Side chain swaps in a minibinder for an archaeal transcriptional regulator

The target is a winged helix-turn-helix transcriptional regulator from Candidatus Helarchaeota archaeon, possibly one domain of the full protein: MEELIDPIVLFLKVLADSTRLKIIELLKNTEMTANDIELKLNKSQSTTSQQLSKLIAADILQVRREGVKKFYSIKHPEIFTVLSSVNSYISSRDKEKIEDIASKDIIDTLH

The starting binder has 78 residues: SEEEEELEEILAGFTKEEAEKLGEAIASIFMRRLEEKARRARESGSEEDREEARRFGEEMARSLARYEVAAARAARRQ

The binder's three helices meet a site that combines nonpolar target residues, including P7, I8, V9, F11, L12 and V82, with Y89 and polar residues such as D6, D59, H76 and E78. All structures and outcomes here come from prediction, with no assay behind them. Each variant is compared with the parent sequence, meaning the best design so far.

What does I to L at position 29, in the binder's second helix, do? The modelled interface improves. Leucine keeps isoleucine's contacts with target H76, E78 and I79 and also reaches F11. The two side chains are the same size, so branching farther from the backbone probably gives the better fit. L29 joins the parent sequence.

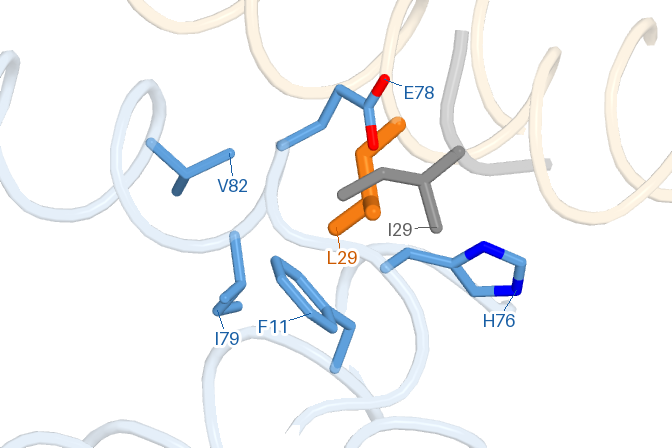
I to L at position 29 near F11, H76, E78 and I79, with the old side chain gray, the new one orange and target residues blue. The close-ups each come from a single predicted structure, whose polar contacts are dashed; the text follows the consensus of the predictions, so the two can differ.

How does L to V at position 7, in the first helix, fare? It underperforms in silico. Binder L7 rests against target V9, while the variant cannot be placed reliably. Valine is shorter and less suited to helices, and either could matter.

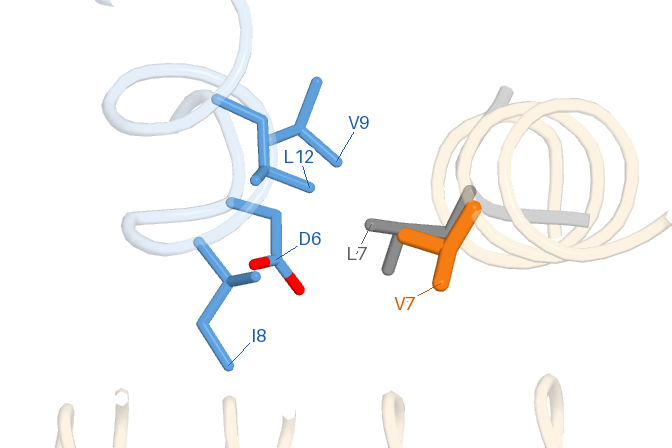
L to V at position 7, with target I8, V9 and L12.

What about L to D at position 7 together with F to L at position 30? The pair is far inferior by the score, and its pose is uncertain. In the parent sequence, L7 touches target V9 and F30 covers P7, I8 and F11. A charge beside nonpolar surface and the loss of a ring are both plausible costs, but this variant cannot separate them.

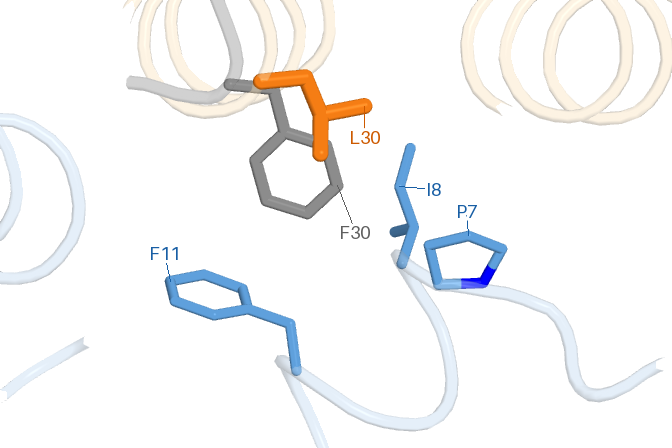
F to L at position 30, overlaid on the earlier pose beside target P7, I8 and F11.

Does L to S at position 22, in the second helix, make a difference? The result is about level. Leucine lies against target S85 and V86, whereas serine hydrogen bonds to S85. Binder F14 and E18 also meet S85, while A25 loses target V82. These trades may cancel out, and L22 stays.

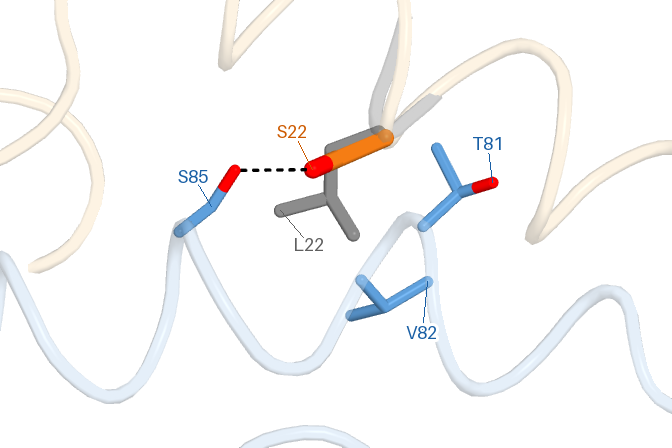
L to S at position 22 near target T81, V82 and S85, with the old binder overlaid on the new pose.

Next, what comes of I to G at position 26 with F to W at position 30? The modelled interface deteriorates sharply. Binder I26 normally contacts target I8 and V82, next to the patch under F30, but the variant has no dependable pose. Glycine may leave a cavity and loosen the second helix, and tryptophan may crowd the patch. Either or both could be responsible.

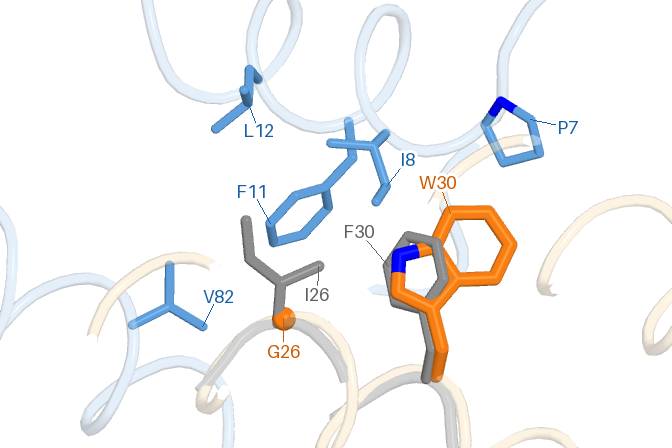
I to G at position 26 and F to W at position 30, overlaid on the earlier pose near target I8, F11 and V82.

How about G to F at position 13, in the loop after the first helix? Little changes in silico. Glycine's backbone hydrogen bond to target Y89 gives way to ring packing against the same residue. That appears to be an even exchange, and the parent sequence keeps G13.

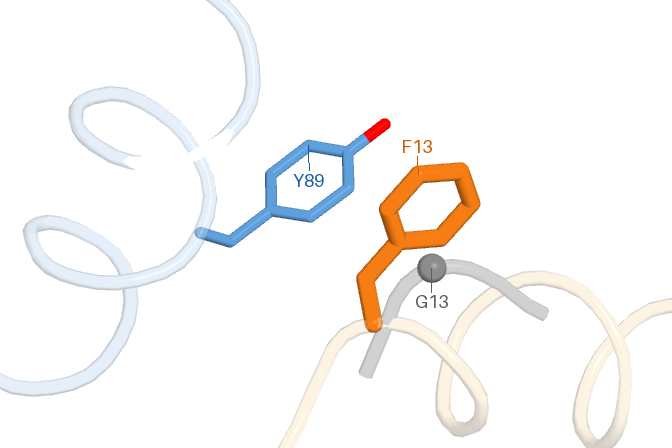
G to F at position 13, beside target Y89.

And F to W at position 14, in the same loop? This variant outperforms the parent sequence in silico. Both rings lie against target Y89, and the broader tryptophan may cover it better. Elsewhere, the backbone of binder G13 gains a hydrogen bond to target R93, and binder R33 gains one to the backbone of A58, although L22 loses target V86. W14 is carried forward.

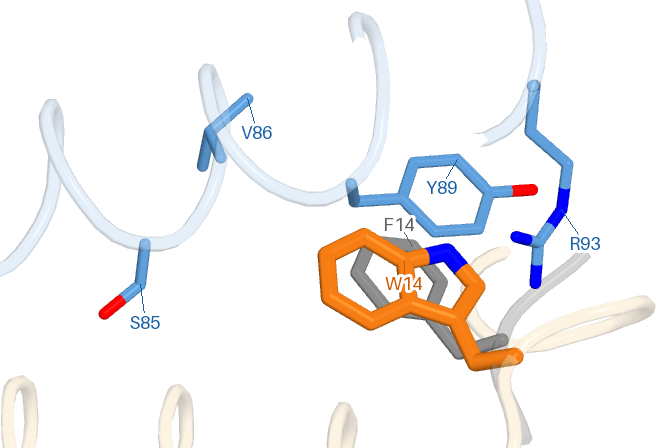
F to W at position 14, with target V86, Y89 and R93.

What follows from R to G at position 32, in the second helix? It is inferior by the score. Arginine lies along target H76 and E78 and forms a salt bridge with E78, while glycine makes no lasting contact. Losing the charge pair is a likely cost, as is glycine's flexibility within a helix.

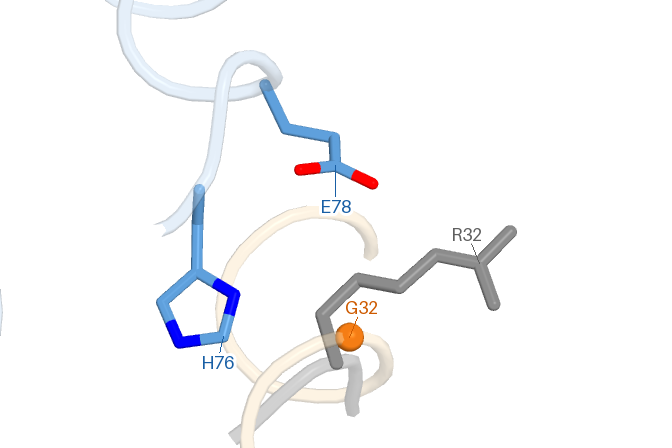
R to G at position 32, facing target H76 and E78.

Where does L to Y at position 22 land? It underperforms by a wide margin in silico. Leucine now sits against target S85, and with tyrosine the prediction finds no convincing placement. Since little serine was tolerated here in an earlier parent sequence, bulk is a likelier problem than polarity.

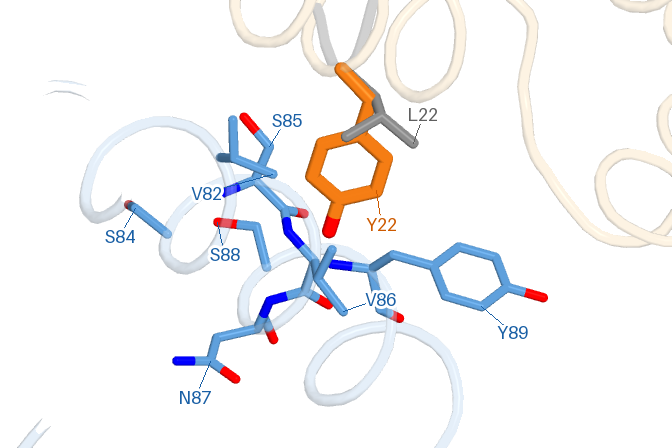
L to Y at position 22, overlaid on the earlier pose near target V82, S85 and V86.

What is the effect of E to W at position 59, in the third helix? The modelled interface deteriorates. Glutamate only grazes target E3 and P7, whereas tryptophan presses against both and hydrogen bonds to the backbone of I5. Binder R33 loses its bond to target A58, but the contacts do not clearly explain the decline.

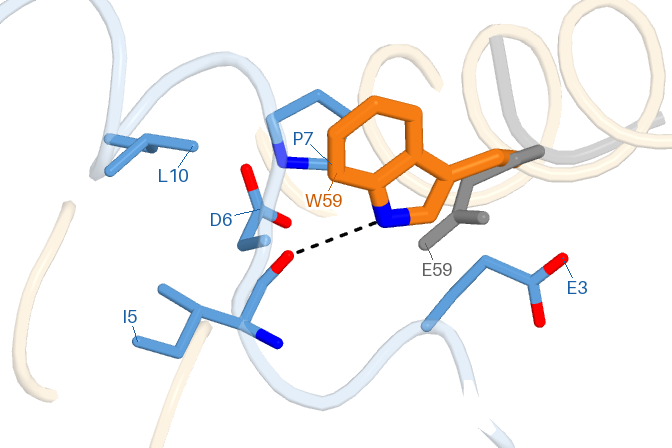
E to W at position 59, with target E3, I5 and P7.

How does L to K at position 7 turn out? It is far inferior by the score. Where leucine meets target V9, lysine leaves the binder without a trustworthy pose. Taken with the valine result, this suggests that the spot needs both leucine's reach and its nonpolar character.

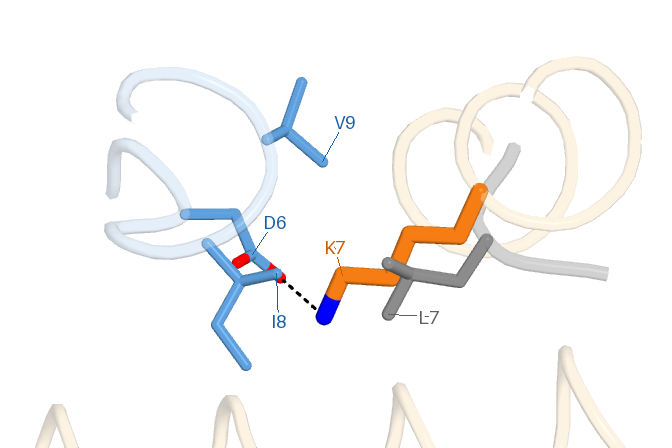
L to K at position 7, near target D6, I8 and V9.

What happens with R to I at position 32 plus R to K at position 55, in the third helix? Together they underperform in silico. Isoleucine still touches target H76 and E78 but cannot form the salt bridge, and lysine drops arginine's faint contact with target E3. Binder E18 also loses a salt bridge to target R93. The missing charge at 32 fits the glycine result, though neither swap is isolated.

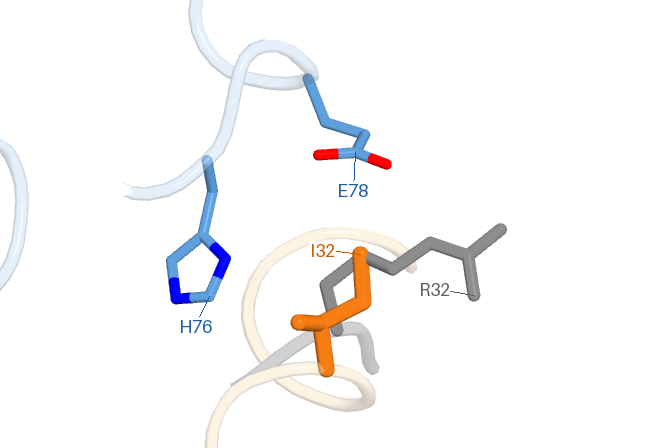
R to I at position 32, beside target H76 and E78.

What does F to E at position 30 bring? The modelled interface deteriorates badly, and the binder's placement becomes uncertain. Phenylalanine covers target P7, I8 and F11, a nonpolar patch that offers a carboxylate no partner. Burying a charge there is probably costly.

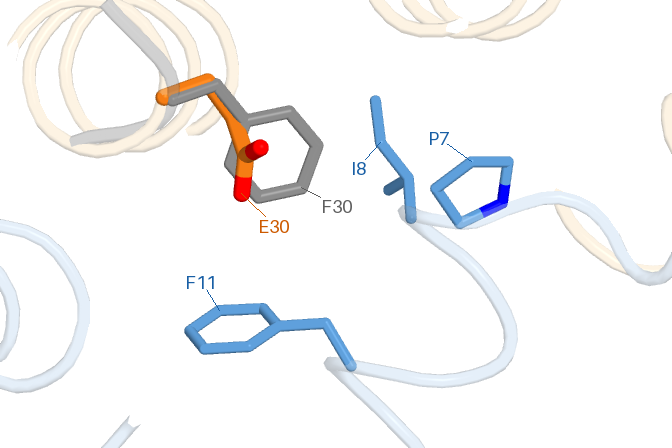
F to E at position 30, with target P7, I8 and F11.

Does E to D at position 36, in the second helix, matter? The variant is superior by the score. Glutamate forms a salt bridge with target K75 and a hydrogen bond with H76, but sits close to negatively charged D59. The shorter aspartate gives up the bridge, keeps the hydrogen bond, settles against H76 and no longer crowds D59. Binder R40 also ceases to sit near target K75, so reduced repulsion may explain the gain. D36 enters the parent sequence.

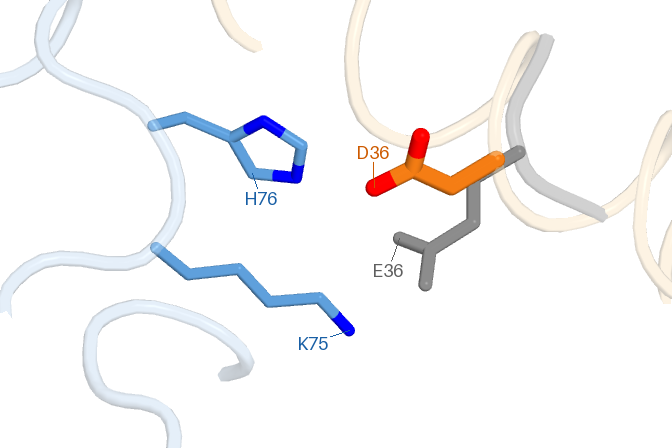
E to D at position 36, near target K75 and H76.

How do R to N at position 32 and R to Y at position 33 fare together? They underperform in silico. The arginines form salt bridges with target E78 and D59, respectively. Asparagine hydrogen bonds to E78 and tyrosine to the backbone of D59, and both touch H76. Neutral partners may suit these acids less well, though the loss cannot be assigned to one swap.

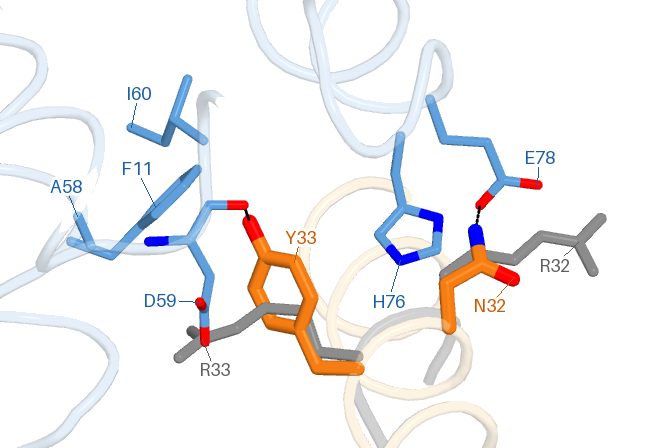
R to N at position 32 and R to Y at position 33, with target D59, H76 and E78.

What about E to P at position 3 with S to T at position 44? The modelled interface improves. Proline, near the start of the first helix, touches target D6 as glutamate did. Neither residue at 44, in the second helix, holds a contact with the target. Removing an acid beside D6 might help, but the contacts give no clear explanation and neither swap can take sole credit. Both are kept.

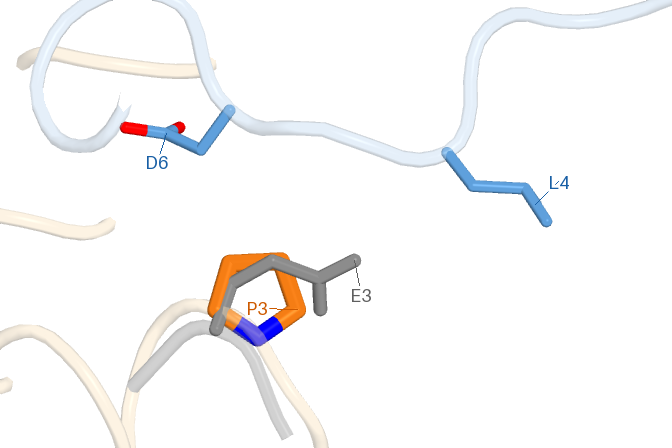
E to P at position 3, near target L4 and D6.

That variant is the best overall. With P3, W14, L29, D36 and T44, it is far superior to the start by the score, and its interface is confidently predicted: SEPEEELEEILAGWTKEEAEKLGEAIASLFMRRLEDKARRARETGSEEDREEARRFGEEMARSLARYEVAAARAARRQ

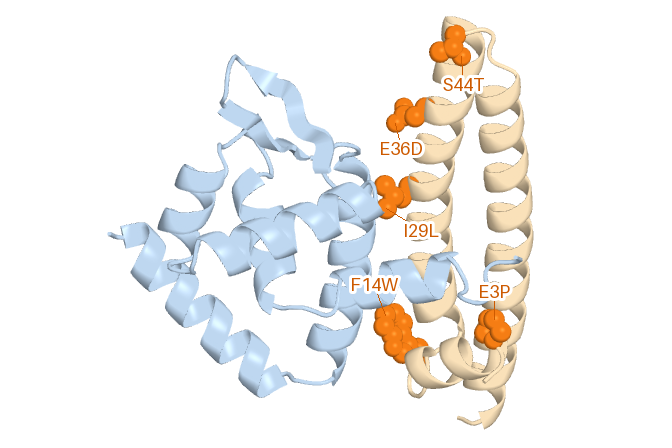
The final complex, with the target pale blue, the binder pale orange and side chains that differ from the start as orange spheres.

The predictions favor a well-fitted nonpolar center: binder L7 against target I8 and V9, L29 against F11 and I79, and F30 over P7, I8 and F11. Binder I26, L64 and Y67 also surround target I8, though none is varied alone. In the loop, tryptophan is preferred at 14, where it ends up against target V86 and Y89.

Around that center, the predictions favor arginine at binder position 32 for target E78 and a short acid at 36 for H76. The evidence for R33 opposite target D59, and for P3 and T44, comes only from paired swaps. They argue against lysine or a shorter side chain at binder position 7, an acid at 30, and large rings at 22 or 59, even when, as at 59, the ring adds contacts.